# A helical minibinder against a YtkA-like domain

The binder covers a surface made mostly of β-strands on a YtkA-like domain-containing protein from Gemmatimonadota, where charged and polar side chains lie among a few aromatic and aliphatic ones. All structures and outcomes here are computed predictions, with no assay behind them.

Target sequence: MSIRARGVLLACASGLVVMGADCGPPRRPEIRQGSKSYLFNITSDPIPPHAREPVIYTVTVRDRESGQPIETGEGRIFANTLEGARTYDGFTKAPAVGTYTAKLHFVAAGQWAIGIQFHSDSTKPLEKTEWMQDVLQERPGTP

Starting binder: SLYFDRMLEKMNEEEFEEFLREEGLFSDKVSEEDKEKLRELFREAKKSGDFDALSWFQFQLKR

Predicted starting complex, target first:
């Protein structure tokens, strides 16, 4: 004897539109680097860099072990291509805590190796970090 | 730097001095003491494979 059971189960196979659209926090366009003793947070203006216009780097530095900002450091940012193009600038202390600025001029578009040399004071060993950056072609009308 | 250090690593001392002349670092405005320091740092970098002290000293001379 088969019994026809009348069951209407509410199958909510609805695509719960879980807002994939904006679920993550806003991404800040920053680069994170580190050395043996330091943590670096790096941003630039513009992002990405363009050839033959000023690019302002803002670098925040913290001690890796304590997490404390470093106000007393000396450093520079530098960049090179395989073809031998080079640019660099020394850090200037910015008003923000543990923050330094520098300005680069990329003479050509293409892939650059960019890096930082830094120490917390002149008595400490220099440390270096590097990353690769694509620099876009010059924009019309830039100085 | 990955590219710059590789370039220096392939130079001998004579090529390095010529490179420095092109950069303006072996001019009469640079003391003989600083020129010898550059030579010493280059020799040490060639032995160690670490060019950080050399590149920092070059930066300081141009600043």
């Amino acid at each position: 004897m088969s019994i026809r059971a009348r069951g209407v189960l509410l199958a909510c196979a609805s695509g719960l539109v879980v807002m994939g659209a904006d679920c993550g926090p806003p991404r800040r366009p920053e680069i994170r680097q580190g050395s043996k003793s330091y943590l670096f947070n790096i941003t630039s203006d513009p992002i990405p860099p363009h050839a033959r216009e000023p690019v302002i780097y803002t670098v925040t530095v913290r001690d890796r072990e304590s997490g404390q900002p470093i106000e007393t450091g000396e450093g520079r940012i530098f960049a090179n291509t395989l073809e031998g193009a080079r640019t660099y600038d020394g850090f200037t202390k910015a008003p923000a805590v543990g923050t330094y600025t520098a300005k680069l001029h990329f003479v050509a578009a293409g892939q650059w190796a960019i890096g930082i040399q830094f120490h917390s004071d002149s008595t400490k060993p220099l440390e270096k970090t590097e990353w690769m950056q694509d620099v876009l072609q010059e924009r019309p009308g830039t100085p | 730097s990955l590219y710059f250090d590789r370039m220096l690593e392939k130079m001998n001392e004579e090529e390095f001095e010529e490179f420095l002349r092109e950069e303006g670092l072996f001019s009469d405005k640079v003391s003989e003491e600083d020129k010898e320091k550059l030579r010493e740092l280059f020799r040490e970098a060639k032995k160690s494979g670490d060019f950080d002290a050399l590149s920092w000293f070059q930066f300081q001379l141009k600043r």

Binder helix 1 lies against target N80 and its neighbours, helix 2 reaches R86, and helix 4 runs past R76, Y88 and Q117. Residues numbered up to 63 here belong to the binder, and higher numbers to the target. Each variant is compared with the parent sequence, the best design at that point.

## S1→D/K62→R

With S1→D/K62→R, predicted affinity decreases. D1 keeps the serine's packing on F78, hydrogen bond to N80 and backbone hydrogen bond to E130. R62 packs against and hydrogen-bonds to Y88, which the lysine only grazes. Y3 and F4 gain backbone bonds to N80, while F19 loses its packing on R86. A carboxylate near E130 may be unfavourable, but neither replacement is tested alone.

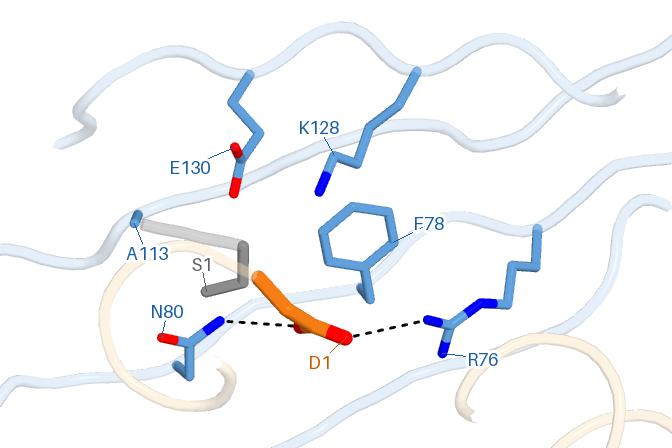
S1→D with target R76, F78, N80, A113, K128 and E130, showing the old side chain in gray, the new in orange and target residues in blue. Dashes in these pictures mark polar contacts in a single prediction; the text goes by what most predictions agree on, which may be fewer bonds.

## S1→Y

The S1→Y variant is predicted to bind more weakly. Tyrosine retains the backbone bond to E130 but gives up the contacts with F78 and N80, although Y3 gains a backbone bond to N80. The ring probably cannot fit where the small serine sits.

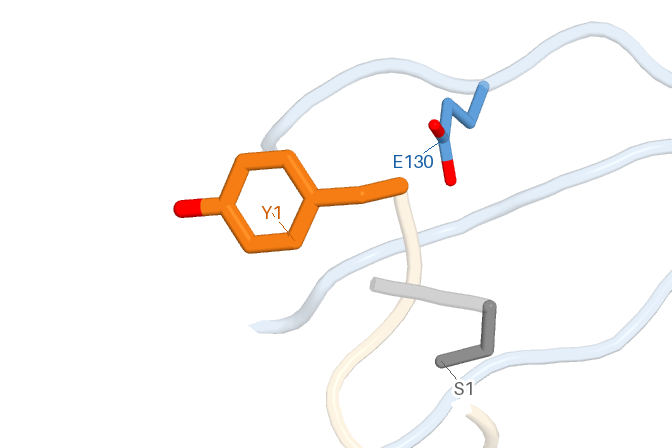
S1→Y near target E130, with the old binder laid onto the new pose.

## Q60→K

Q60→K is predicted to be tolerated, with no clear gain. Glutamine has no stable target contact in this helix 4 position, whereas lysine forms a salt bridge with E74. An exposed ion pair may barely repay the cost of shedding water. The parent sequence stays.

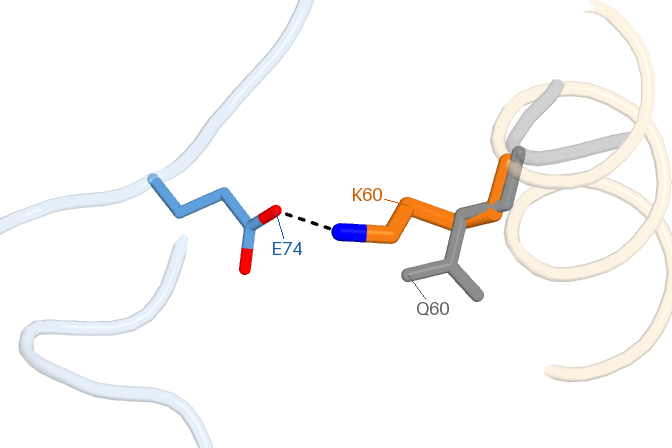
Q60→K beside target E74.

## F4→M/W56→L

Predicted affinity decreases sharply with F4→M/W56→L. In the parent sequence, F4 packs on N80 and R86, and W56 spreads over E74, G75, R76, Q117 and L126. The variant has no reliable modelled pose, so its contacts are unknown. Losing flat aromatic surface in both helices is a plausible cause, though the cost cannot be divided between them.

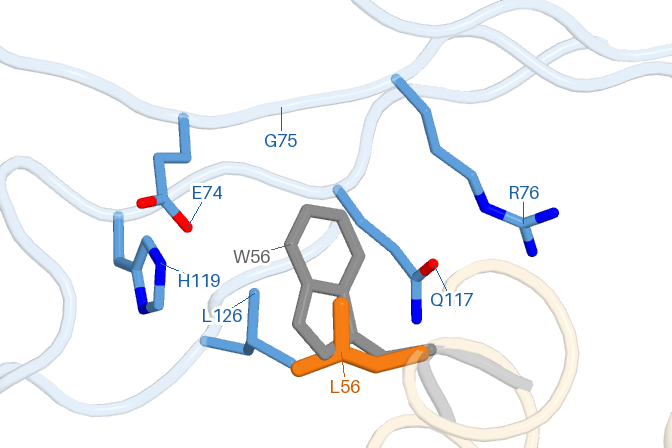
W56→L laid onto the earlier design's pose, with target E74, G75, R76, Q117, H119 and L126.

## F4→N

F4→N is predicted to be damaging. Asparagine still packs on N80 but no longer on R86. An aromatic face can lie along an arginine side chain, and the short amide is probably a poor substitute for it.

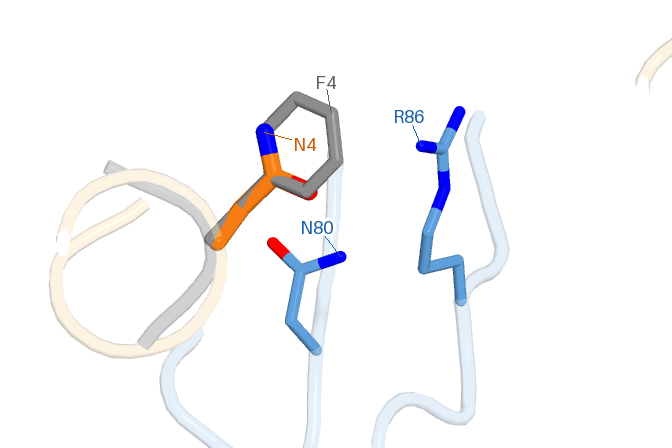
F4→N with target N80 and R86.

## S1→H/D52→F

The S1→H/D52→F variant is predicted to bind far more weakly, and cannot be placed on the target with confidence. The parent's D52, in helix 4, packs on and forms a salt bridge with K128, while its backbone bonds to Q117. Phenylalanine cannot supply that charge, and histidine may crowd the serine's site by F78 and N80. Either or both could be responsible.

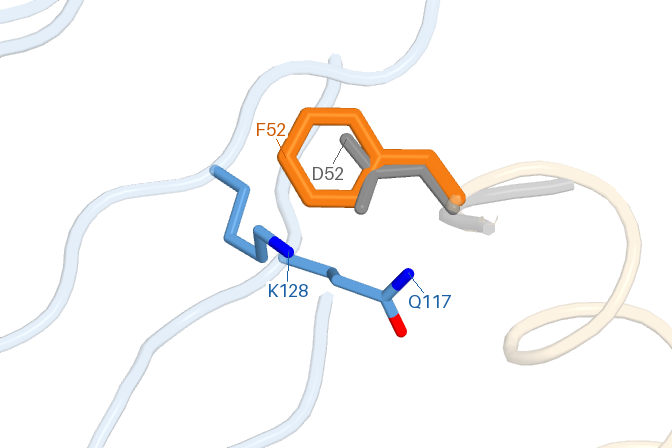
D52→F laid onto the earlier design's pose, with target Q117 and K128.

## F59→A

F59→A causes a large decrease in predicted affinity. F59 rests on R76, Y88 and G90, and with alanine the model finds no dependable pose. Glycine leaves room for a ring to approach the strand closely, and a methyl group presumably leaves that space unfilled.

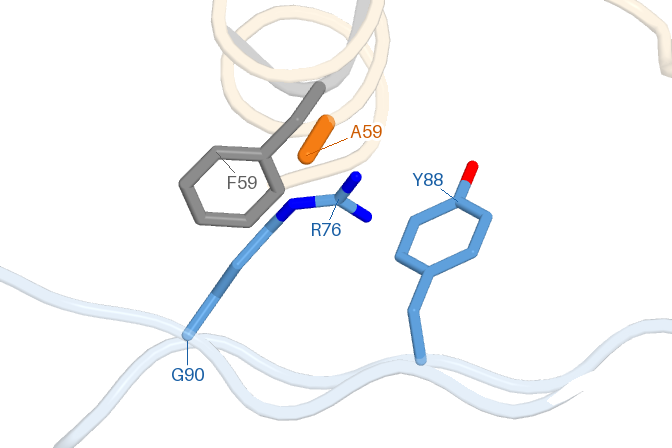
F59→A with target R76, Y88 and G90.

## S55→T/K62→S

Predicted affinity increases with S55→T/K62→S, which becomes the parent sequence. T55 preserves the serine's hydrogen bond to Q117 while adding a methyl group. At the end of helix 4, S62 hydrogen-bonds to Y88 in place of the lysine's glancing contact. That bond may help, but R62 also makes one in a variant predicted to be weaker, and neither replacement can be credited separately.

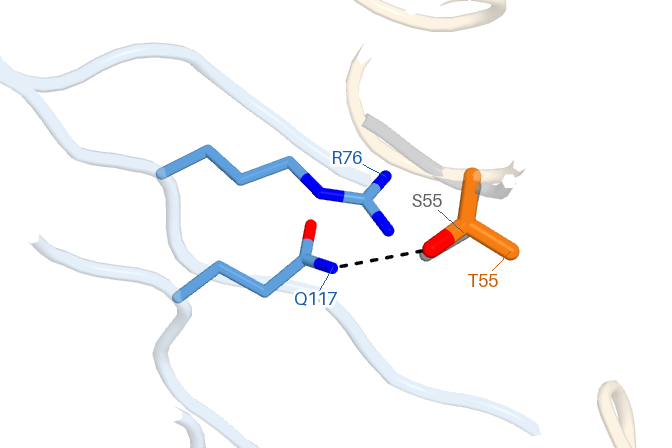
S55→T with target R76 and Q117.

## M7→Q

M7→Q is predicted to be advantageous and is carried forward. Methionine makes no lasting target contact, while glutamine lightly brushes T81, L82 and G84. A polar amide may suit this rim of the interface better, though such faint contacts are only a partial explanation.

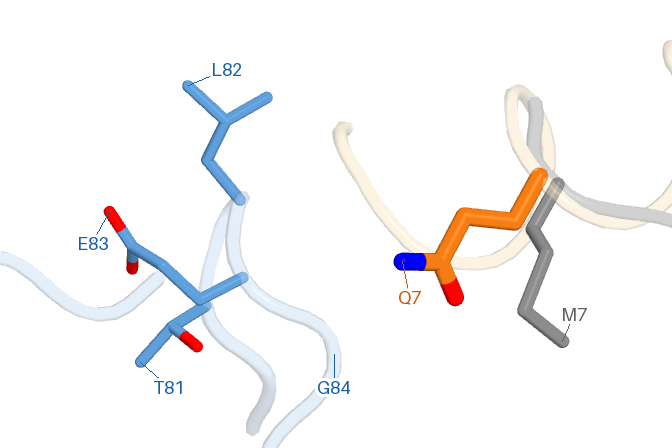
M7→Q with target T81, L82, E83 and G84.

## Q58→M

The Q58→M variant is predicted to bind more tightly and becomes the parent sequence. Neither residue contacts the target consistently, and S1 loses its backbone bond to E130, so the contacts do not explain the gain. Methionine might stabilize helix 4 or its packing within the binder.

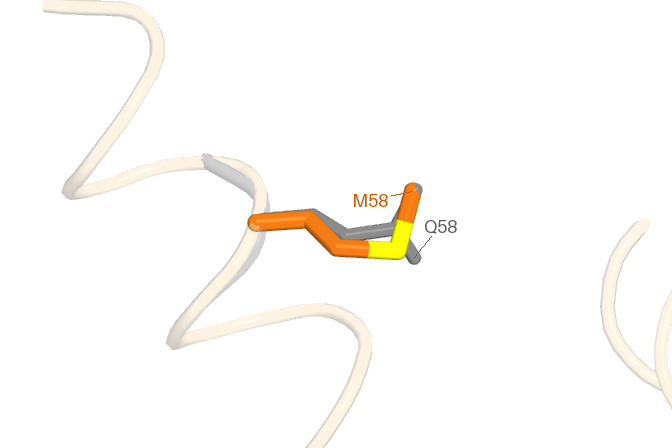
Q58→M, with no target residue close enough to draw.

## F4→M/F19→Y

Together, F4→M/F19→Y are predicted to be damaging. M4 only skims N80 and R86, where the phenylalanine packs. Y19, in helix 2, turns a marginal contact with R86 into a hydrogen bond, and Q7 gains a bond to the L82 backbone. These additions may fail to offset the lost ring, which would agree with F4→N, but an adverse effect of Y19 remains possible.

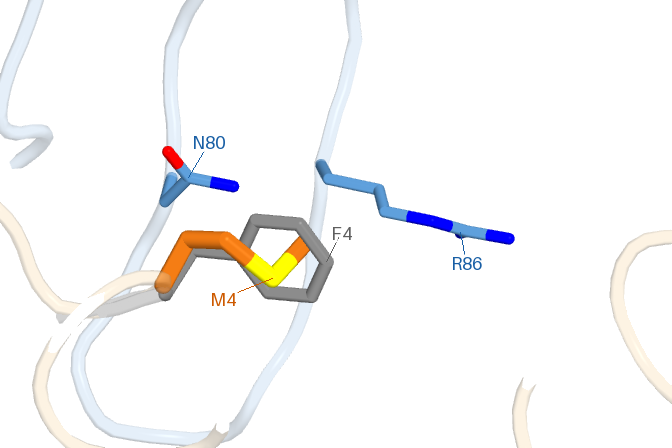
F4→M with target N80 and R86.

## E40→K

E40→K leaves predicted affinity essentially unchanged and is not kept. This helix 3 position makes no persistent target contact with either charge, which probably explains the indifference.

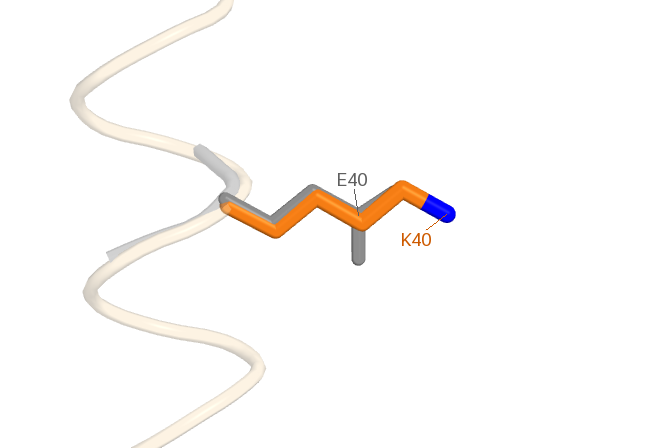
E40→K, with no target residue near enough to show.

## E23→Y

Predicted affinity decreases on making E23→Y. The glutamate's salt bridge with R86 gives way to slight tyrosine contacts with R86 and Y88, while F19 packs against R86 again. The arginine appears to need an opposite charge here more than another ring.

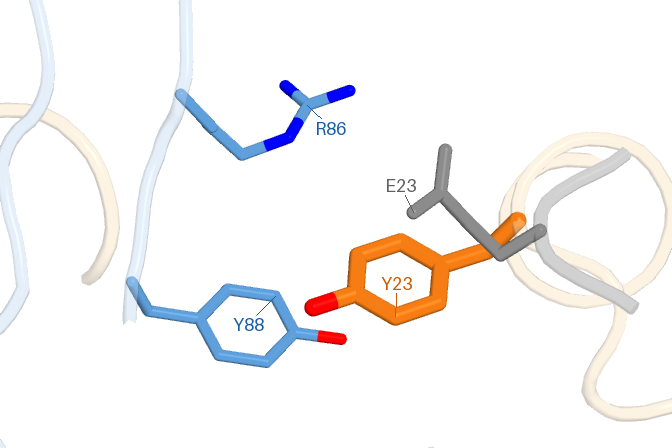
E23→Y with target R86 and Y88.

## W56→H

W56→H is predicted to be severely damaging, and leaves no credible pose. The smaller, more polar imidazole probably cannot span the patch that tryptophan covers across E74, G75, R76, Q117 and L126. This single replacement suggests that losing W56 could also account for much of the F4→M/W56→L result.

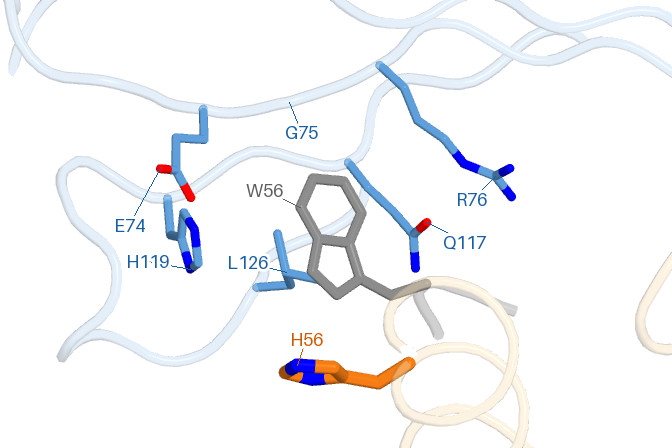
W56→H with target E74, G75, R76, Q117, H119 and L126.

## L2→I

L2→I is predicted to be tolerated, without benefit, and the parent sequence stands. Isoleucine keeps the backbone bond to E130 and adds packing on it, and S1 gains packing on N80. A main-chain interaction would be expected to survive such a conservative swap.

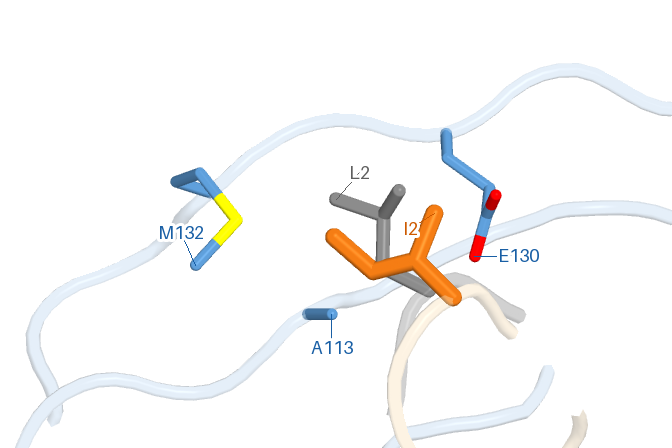
L2→I with target A113, E130 and M132.

## L2→K/D52→E

The L2→K/D52→E variant is predicted to bind about as tightly as the parent sequence and is not adopted. K2 retains the backbone bond to E130 and packs on it without forming a salt bridge, while S1 picks up packing on N80. E52 preserves the aspartate's contacts with Q117 and K128 and adds a hydrogen bond to Q117. Either acid seems able to serve K128, although opposing effects of the two replacements could cancel.

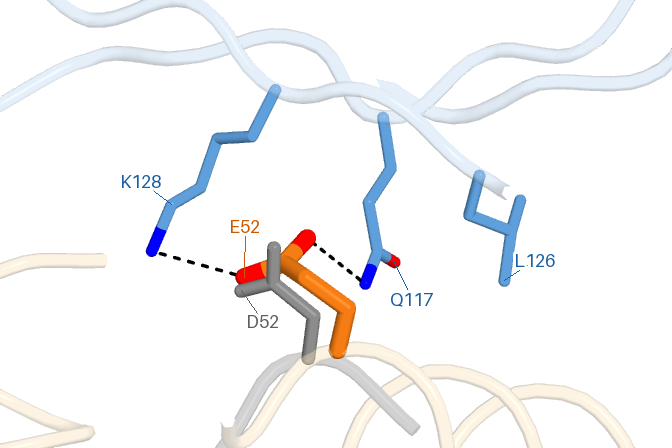
D52→E with target Q117, L126 and K128.

## R6→A

With R6→A, predicted affinity holds steady, and the replacement is not retained. Neither side chain engages the target steadily, and the only new contact is S1 packing on N80. The arginine seems dispensable at this helix 1 position.

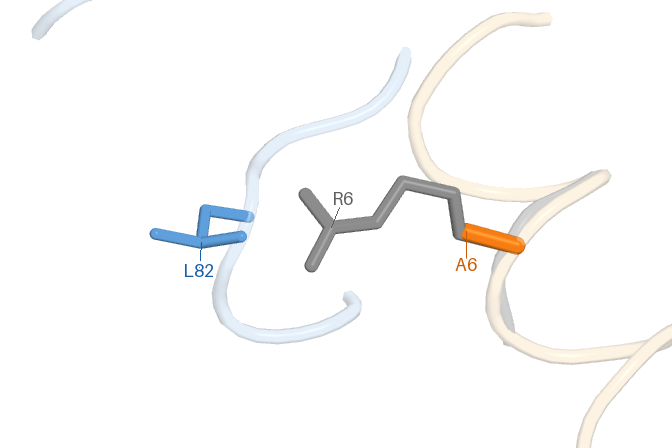
R6→A near target L82.

## The resulting design

The best design carries M7→Q/S55→T/Q58→M/K62→S. It is predicted to bind far more tightly than the starting binder, with a confidently modelled interface.

Final binder: SLYFDRQLEKMNEEEFEEFLREEGLFSDKVSEEDKEKLRELFREAKKSGDFDALTWFMFQLSR

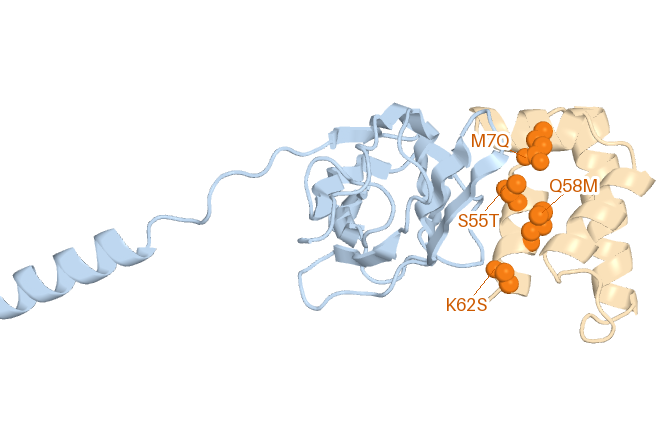
The final complex, with the target in pale blue, the binder in pale orange and side chains that differ from the start as orange spheres.

## What this target wants

The predictions favor large aromatic side chains on the strands: binder W56 over target E74–R76, Q117 and L126, F59 over R76, Y88 and G90, and F4 against N80 and R86. Shrinking W56 or F59 carries the largest predicted costs among single replacements. Y3 packs on N80–L82, A113 and M132, but is never varied.

Around these rings, the predictions favor an acid at binder position 23 for target R86 and, less directly tested, at 52 for K128, which the unvaried D5 also pairs with. Small hydroxyl side chains suit position 1 by N80, 55 by Q117 and 62 by Y88, with T55 and S62 supported only as a pair. Q7 at the rim and M58 off the interface also improve predicted affinity, while positions 2, 6, 40 and 60 accept the replacements tried.

The predictions argue against smaller side chains at the aromatic anchors, a bulky ring at position 1 and trading the acids for aromatics. An added hydrogen bond or salt bridge does not by itself ensure tighter predicted binding.